# Side-chain recognition between a nanobody and a YgiT-type zinc finger protein

The starting design was a 125-residue nanobody that lay across the strands and helical face of its target, a YgiT-type zinc finger domain-containing protein.

Target sequence: MRCVICGSPDIEHKEVEEEIKVGNDIVIVPAKVKVCMNCGERYYDRETMKMLEEVEDKIEKKQLKFELMGKVLKVAGGDVKIKA

Starting design: EVQLVESGGGVVQPGGSLRLSCAASGFTRRYYTDYWYRQAAGIERELIAAISTDGNARYVDSVKGRFTISRDNSENTMYLQMNSLRAEDTGLYYCARGPGFGGRVPFISEDELSWGQGTLVTVSS

Folding the sequences together gives this model.
Amino acid sequence: MRCVICGSPDIEHKEVEEEIKVGNDIVIVPAKVKVCMNCGERYYDRETMKMLEEVEDKIEKKQLKFELMGKVLKVAGGDVKIKA
Amino acid sequence: EVQLVESGGGVVQPGGSLRLSCAASGFTRRYYTDYWYRQAAGIERELIAAISTDGNARYVDSVKGRFTISRDNSENTMYLQMNSLRAEDTGLYYCARGPGFGGRVPFISEDELSWGQGTLVTVSS
Repeated sequence: MRCVICGSPDIEHKEVEEEIKVGNDIVIVPAKVKVCMNCGERYYDRETMKMLEEVEDKIEKKQLKFELMGKVLKVAGGDVKIKA
Repeated sequence: EVQLVESGGGVVQPGGSLRLSCAASGFTRRYYTDYWYRQAAGIERELIAAISTDGNARYVDSVKGRFTISRDNSENTMYLQMNSLRAEDTGLYYCARGPGFGGRVPFISEDELSWGQGTLVTVSS
């Protein structure tokens, strides 16, 4: 298999922490995926995508217990300016 | 079940531009990923661009800087702006929709996607 983005053959199976945004929260879900070691793109099989969709549905139905890991913060004000 | 219909294909000279549209109707999950694929004669269908519901886009290297994927959520329509077209861009262009979560652009098997019928793009003098 070659990466569809960059063409690298260097693709490895890894467990990653997927991030699901729920309002102002981020829920971390471990998932086993293939990762392009050159560009970082992730490849999902059917089972993994179905698991992630089910987790997302259960989050919306408040059917999962969470462990607090940290905070999501927003930079205050409008003074942050990023321009080339 | 989502239905996808491509439009905007045609004949264009090298260096020219085209804009493709993909109109979606029917069932839509909260999160999904939209894709453009293309197929030249005698070659397997290849991914060229993808976009999440949050607007995060990915491009294969061969079209970076020349193609722009975008979406209009109010019209449930995705677009592919193709600039600086080359003869090698000739082919049948398909839109596709697959599962998604959050703002990610997941790459999955083609048989997990819902497909449009295709629109032909020909780049020739």

Residues are numbered sequentially along each chain, not by an antibody scheme. The binder's CDR3 loop made most of the contacts: Phe107 paired its backbone with target Arg42 and Tyr44, while Phe101, Pro106 and Ile108 gathered around target Tyr44 and Met49. Arginines in CDR1 faced acidic helix residues, and Arg58 in CDR2 met target Glu41. All structures and binding changes here were computed, not measured.

Each candidate carried mutations to the working design, meaning the best binder so far.

## 1. Positions 29, 108 and 109

The first candidate had phenylalanine in place of Arg29, valine in place of Ile108 and glycine in place of Ser109. Arg29 had formed salt bridges with target Glu53 and Asp57, Ile108 had touched target Tyr44 and Met49, and Ser109 had been free. This variant was the weaker predicted binder and was dropped. It had no reliable pose; lost charge pairing may have contributed.

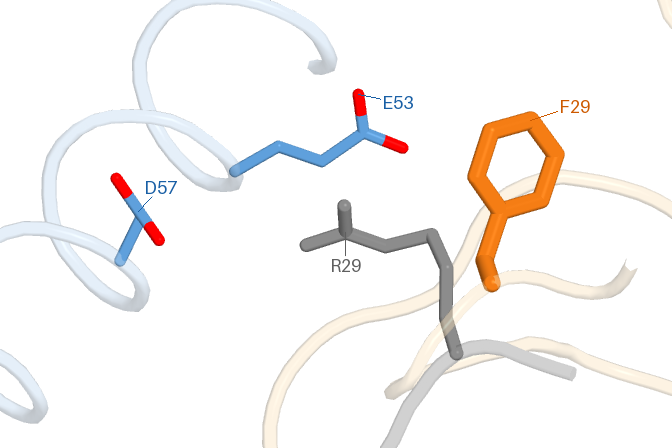
Phenylalanine (orange) in place of Arg29 (gray), with target Glu53 and Asp57 (blue). Each close-up shows one of several predicted models, with close polar atoms joined by dashes; the description keeps to bonds found in a majority of the models.

## 2. Position 101

Glycine was put in place of Phe101, which had rested against target Glu18, Tyr44, Met49 and Leu52. Predicted association was disfavored relative to the working design, which stood. No dependable pose emerged. Glycine probably left a hydrophobic patch uncovered and loosened the loop.

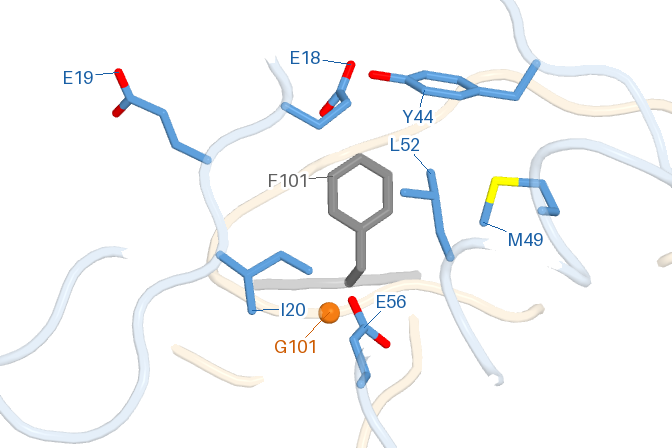
Glycine in place of Phe101, with target Glu18, Tyr44, Met49 and Leu52.

## 3. Positions 100, 107 and 110

This candidate combined serine in place of Gly100, tyrosine in place of Phe107 and leucine in place of Glu110. Gly100 had grazed the target helix, Phe107 had contacted target Val4, Ile5, Glu41 and Tyr43, and Glu110 had lacked a partner. The change was about neutral for predicted binding and was not kept. Tyr107 preserved the backbone pairing but lost target Ile5, while Ser100 and Leu110 made no lasting contact.

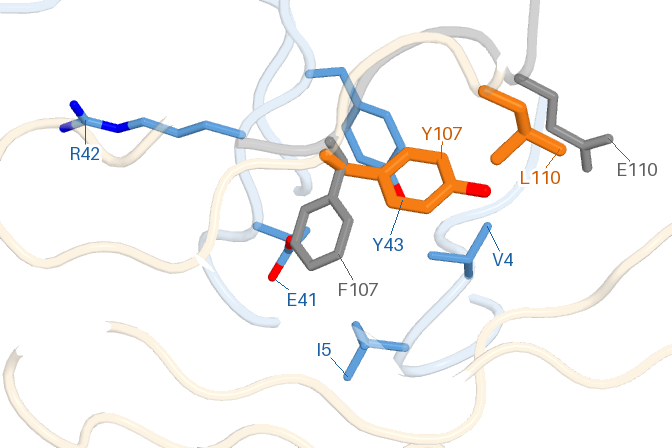
Tyrosine in place of Phe107 and leucine in place of Glu110, with target Val4, Ile5, Glu41 and Tyr43.

## 4. Positions 104 and 109

Glutamate went in place of Arg104, and proline in place of the unengaged Ser109. Arg104 had paired with target Glu18 but lay near the like charge of target Arg42. When these mutations were modeled, the complex was stabilized, and this became the working design. Glu104 had no steady partner, Pro109 met target Asp45, and binder Asp54 and Asp111 gained salt bridges to target Lys21 and Arg46, respectively. Relieved repulsion or a stiffer loop could have been responsible.

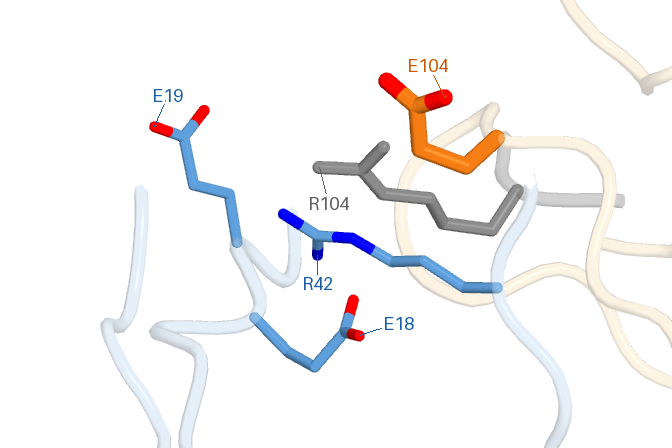
Glutamate in place of Arg104, with target Glu18, Glu19 and Arg42.

## 5. Position 107

Tyrosine was tried alone in place of Phe107, whose ring lay against target Val4, Ile5, Glu41 and Tyr43. The effect on predicted binding was strongly detrimental, so phenylalanine stayed. There was no trustworthy pose to explain why one hydroxyl cost so much.

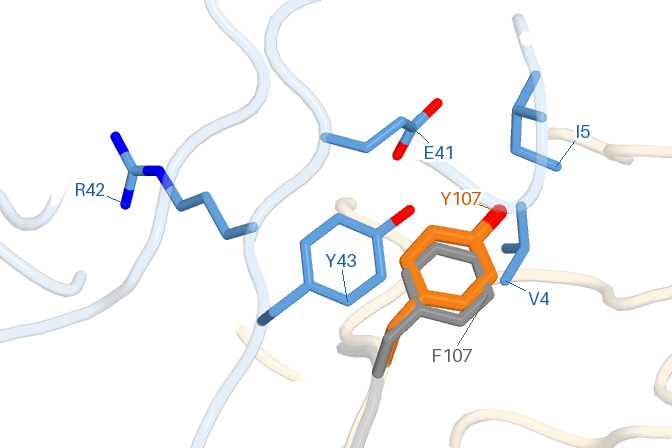
Tyrosine in place of Phe107, with target Val4, Ile5, Glu41 and Tyr43.

## 6. Positions 104, 106 and 112

Arginine returned in place of Glu104, alongside isoleucine in place of Pro106 and leucine in place of Glu112. Glu104 had been free, Pro106 had touched target Tyr44, and Glu112 had touched target Met49 and formed a salt bridge with target Arg46. The target was expected to be bound better, and all three mutations were carried forward. Arg104 now leaned on target Arg42, Ile106 covered target Tyr44 and Met49, and Leu112 lay against target Arg46 and Met49. Added nonpolar surface plausibly outweighed the lost salt bridge, though no mutation was isolated.

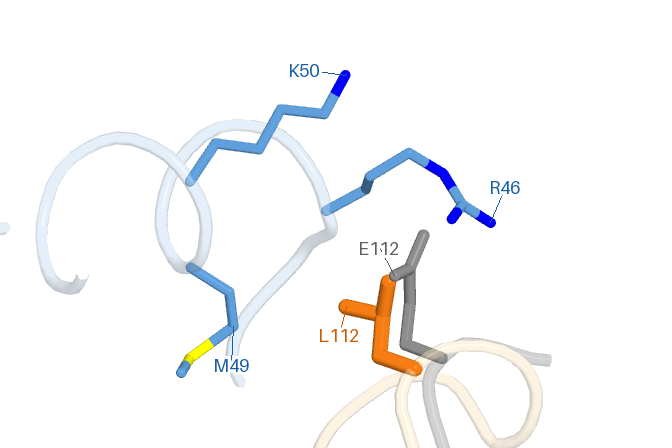
Leucine in place of Glu112, with target Arg46, Met49 and Lys50.

## 7. Position 31

A variant was built with phenylalanine in place of Tyr31, which by then rested on target Lys21. It was predicted to be neither stronger nor weaker, and tyrosine remained. Phe31 kept the same contact, suggesting that the hydroxyl contributed little.

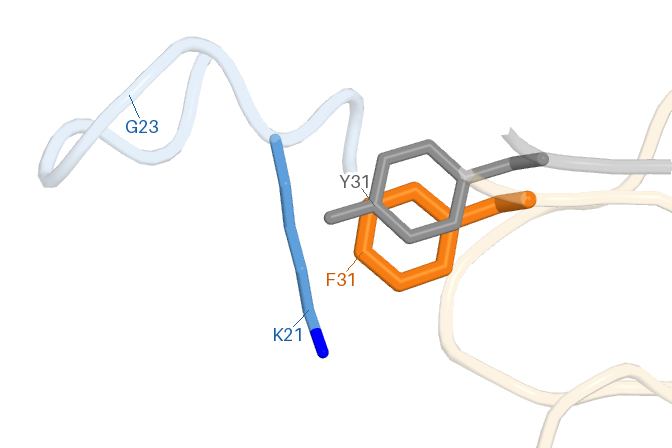
Phenylalanine in place of Tyr31, with target Lys21 and Gly23.

## 8. Positions 30, 59 and 101

This candidate carried lysine in place of Arg30, arginine in place of Tyr59 and asparagine in place of Phe101. Arg30 and Tyr59 had only brushed target Gly23 and Ile5, respectively, whereas Phe101 had covered target Ile20, Met49 and Leu52. Computed association was heavily disfavored, and the candidate was discarded. The binder shifted: Lys30 paired with target Glu60, Arg59 stayed marginal and Asn101 merely grazed target Glu56. Losing the ring was the likeliest cause, consistent with the glycine result.

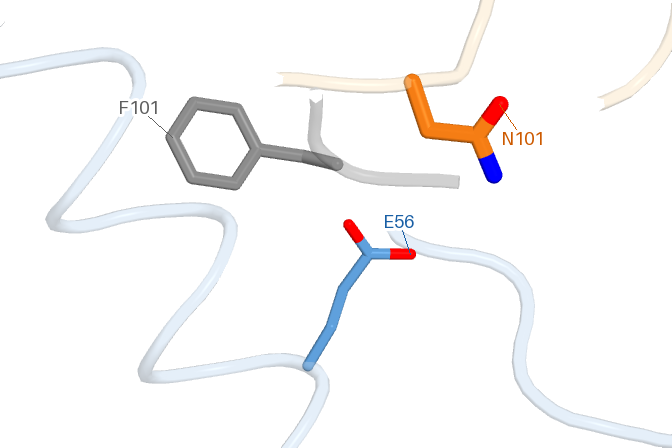
Asparagine in place of Phe101 near target Glu56, with the old binder laid onto the new pose.

## 9. Position 112

Phenylalanine was put in place of Leu112, a neighbor of target Arg46 and Met49. The change was roughly neutral for predicted binding, so leucine stayed. The ring also reached target Lys50 and Glu53, but binder Phe101 and Ile106 lost target Met49. The gains and losses apparently canceled.

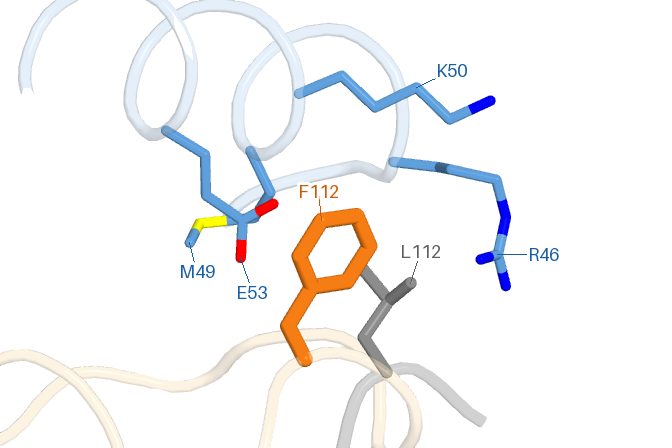
Phenylalanine in place of Leu112, with target Arg46, Met49, Lys50 and Glu53.

## 10. Positions 104 and 107

Glutamate in place of Arg104 accompanied arginine in place of Phe107. Arg104 had touched target Arg42, and Phe107 had occupied its site by target Val4 and Tyr43. The modeled complex was greatly destabilized, and neither mutation was kept. Glu104 was unengaged, while Arg107 retained the backbone pairing but lost target Ile5 and Glu41. Since Glu104 had been tolerated earlier, the charge in a largely nonpolar site at 107 was the more probable fault.

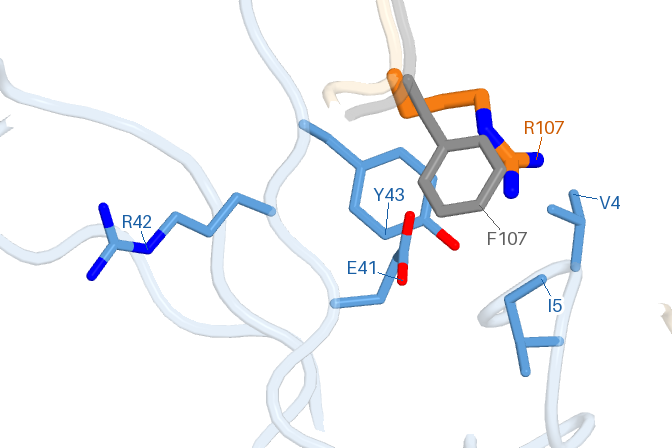
Arginine in place of Phe107, with target Val4, Ile5, Glu41 and Tyr43.

## 11. Positions 31, 58 and 59

The mutations were serine in place of Tyr31, tyrosine in place of Arg58 and phenylalanine in place of Tyr59. Tyr31 had touched target Lys21, Arg58 had met target Ile5 and paired with target Glu41, and Tyr59 had been peripheral. The predicted effect was severely detrimental, and the working design stood. No reliable pose was found; losing either the ring at 31 or the salt bridge could have mattered.

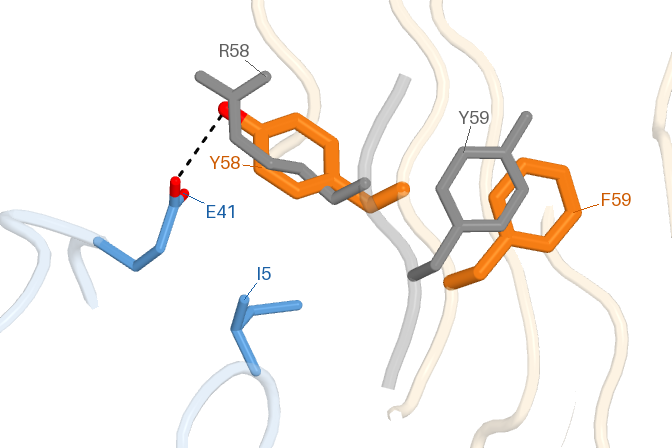
Tyrosine in place of Arg58 and phenylalanine in place of Tyr59, with target Ile5 and Glu41.

## 12. Positions 106 and 107

Alanine went in place of Ile106, and proline in place of Phe107. The former residue had covered target Tyr44 and Met49, and the latter had bonded to the backbone of target Arg42 and Tyr44. The target was expected to be bound far worse, and the pair was rejected. The pose was unresolved. Proline lacks the amide hydrogen needed for full strand pairing, which probably compounded the loss of two large side chains.

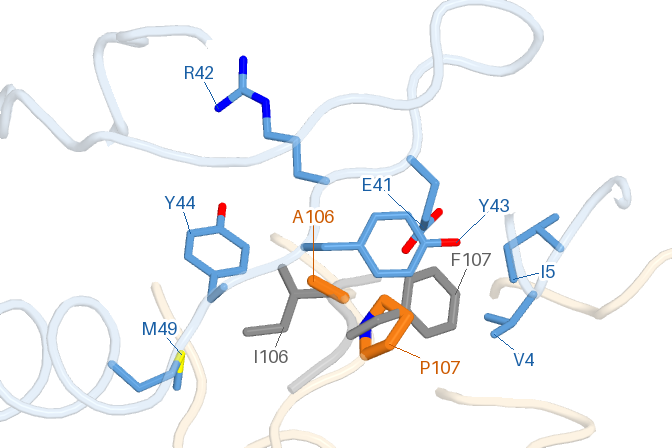
Proline in place of Phe107 and alanine in place of Ile106, with target Arg42, Tyr43, Tyr44 and Met49.

## 13. Position 106

A variant was built with valine in place of Ile106, which sat on target Tyr44 and Met49. It was the weaker binder in prediction, so isoleucine remained. Val106 kept both partners, but binder Phe101 lost target Met49 and binder Pro109 lost target Asp45. Isoleucine's extra carbon may have supported the surrounding packing.

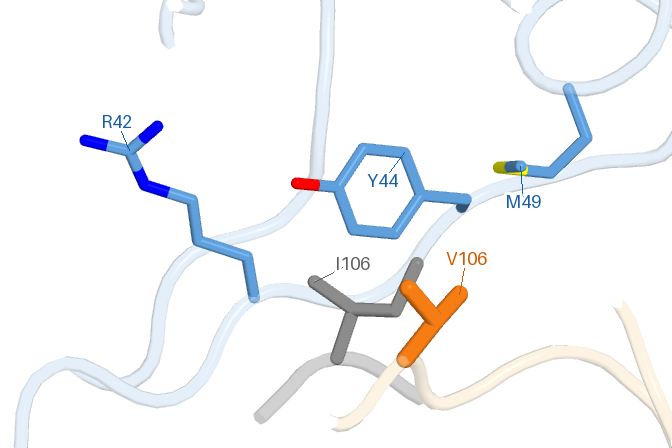
Valine in place of Ile106, with target Arg42, Tyr44 and Met49.

## 14. Positions 101 and 111

This candidate had asparagine in place of Phe101 and tyrosine in place of Asp111. Phe101 had covered target Ile20, Met49 and Leu52, and Asp111 had paired with target Arg46. Predicted association was strongly disfavored, and both mutations were dropped. Asn101 hydrogen-bonded to target Glu18, while Tyr111 scarcely reached target Arg46. The new polar bond seemingly could not repay the lost hydrophobic packing and salt bridge.

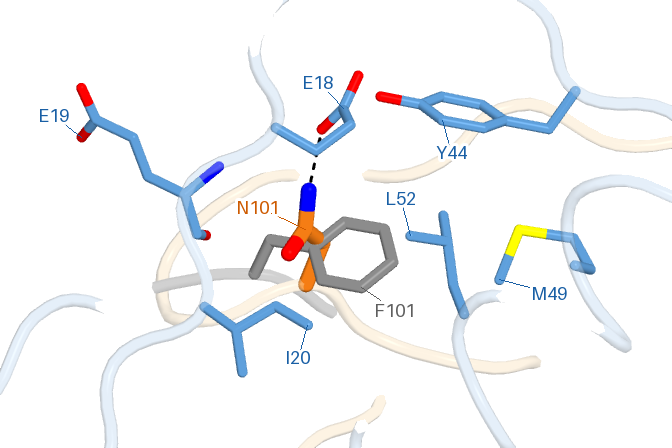
Asparagine in place of Phe101, with target Glu18, Ile20, Met49 and Leu52.

## 15. Position 107

Tyrosine was again put in place of Phe107, still lying against target Val4, Ile5, Glu41 and Tyr43. The change helped predicted binding and entered the working design. Tyr107 kept all the old contacts and added a hydrogen bond to target Glu41. The same mutation had fared very poorly in candidate 5, so the intervening changes at binder positions 104, 106 and 112 presumably let the loop seat the hydroxyl.

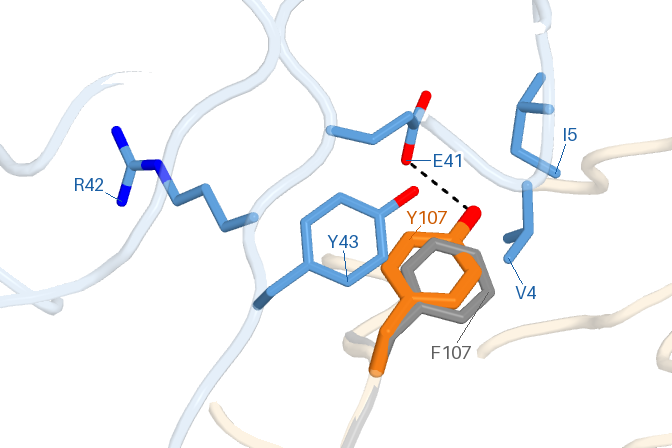
Tyrosine in place of Phe107, with target Val4, Ile5, Glu41 and Tyr43.

## 16. Position 108

Valine went in place of Ile108, which now touched only target Met49. The modeled complex was stabilized, and valine was carried forward. Val108 reached both target Tyr44 and Met49, and binder Arg29 gained contacts with target Glu53 and Asp57, although binder Phe101 and Leu112 lost target Met49. The smaller side chain may have let the binder settle more snugly, a benefit absent or masked in candidate 1.

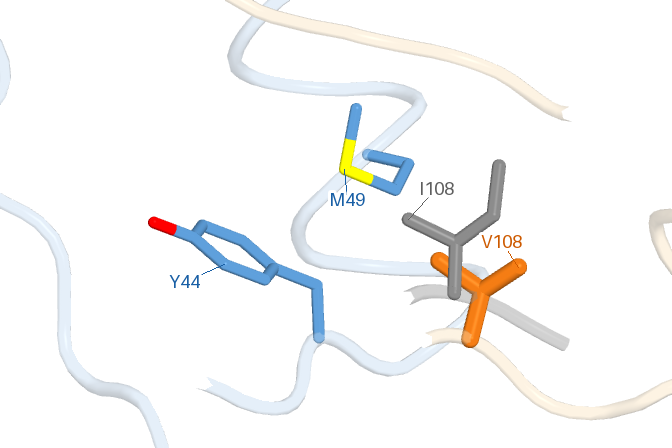
Valine in place of Ile108, with target Tyr44 and Met49.

## 17. Position 58

Lysine was tried in place of Arg58, the salt-bridge partner of target Glu41. The effect on computed binding was detrimental, and arginine stayed. Lys58 kept the bridge, so local contacts did not explain the result. Farther away, binder Arg29 lost its bridge to target Glu53, and binder Tyr31 left target Glu56.

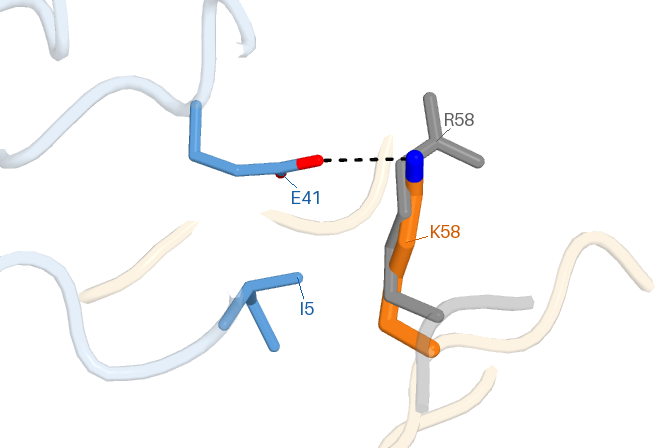
Lysine in place of Arg58, with target Ile5 and Glu41.

## 18. Position 31

Glutamine was put in place of Tyr31, which now lay against target Ile20 and Glu56. The target was expected to be bound much worse, and tyrosine was retained. Gln31 found no lasting partner, the binder shifted, and its Arg29 lost contacts with target Glu53 and Glu56. Since phenylalanine had been tolerated here, an aromatic ring probably helped position CDR1.

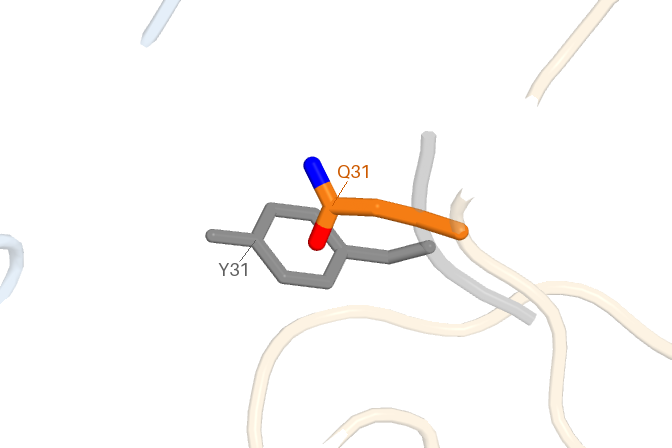
Glutamine in place of Tyr31, with the old binder laid onto the new pose.

## The resulting design and the target's preferences

Candidate 16 was the best overall, with a confidently modeled interface and far better predicted binding than the start. It differed from the starting design by Ile106, Tyr107, Val108, Pro109 and Leu112.

Final design: EVQLVESGGGVVQPGGSLRLSCAASGFTRRYYTDYWYRQAAGIERELIAAISTDGNARYVDSVKGRFTISRDNSENTMYLQMNSLRAEDTGLYYCARGPGFGGRVIYVPEDLLSWGQGTLVTVSS

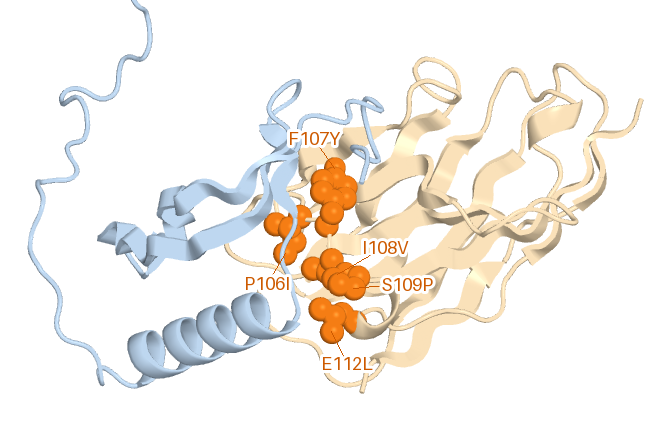
The final complex, with the target pale blue, the binder pale orange and side chains that differ from the start as orange spheres.

The predictions favored an aromatic residue at binder position 107, its backbone paired with target Arg42 and Tyr44. Tyrosine surpassed phenylalanine only in the remodeled loop, where it hydrogen-bonded to target Glu41. They also favored hydrophobic cover for target Ile20, Tyr44, Met49 and Leu52, supplied by binder Phe101, Ile106 and Val108. Fit mattered more than bulk: isoleucine was preferred at 106 and valine at 108, while a ring at 112 offered no advantage over leucine.

Around this core, the favored binder kept a ring at 31 and complementary charges: Arg29 toward the target's acidic helix, Arg58 toward target Glu41 and Asp111 toward target Arg46. The predictions argued against small or polar nonaromatic residues at binder positions 31 and 101, and against lysine at 58. Arginine and proline at 107 also appeared best avoided, although each was tried only alongside another mutation.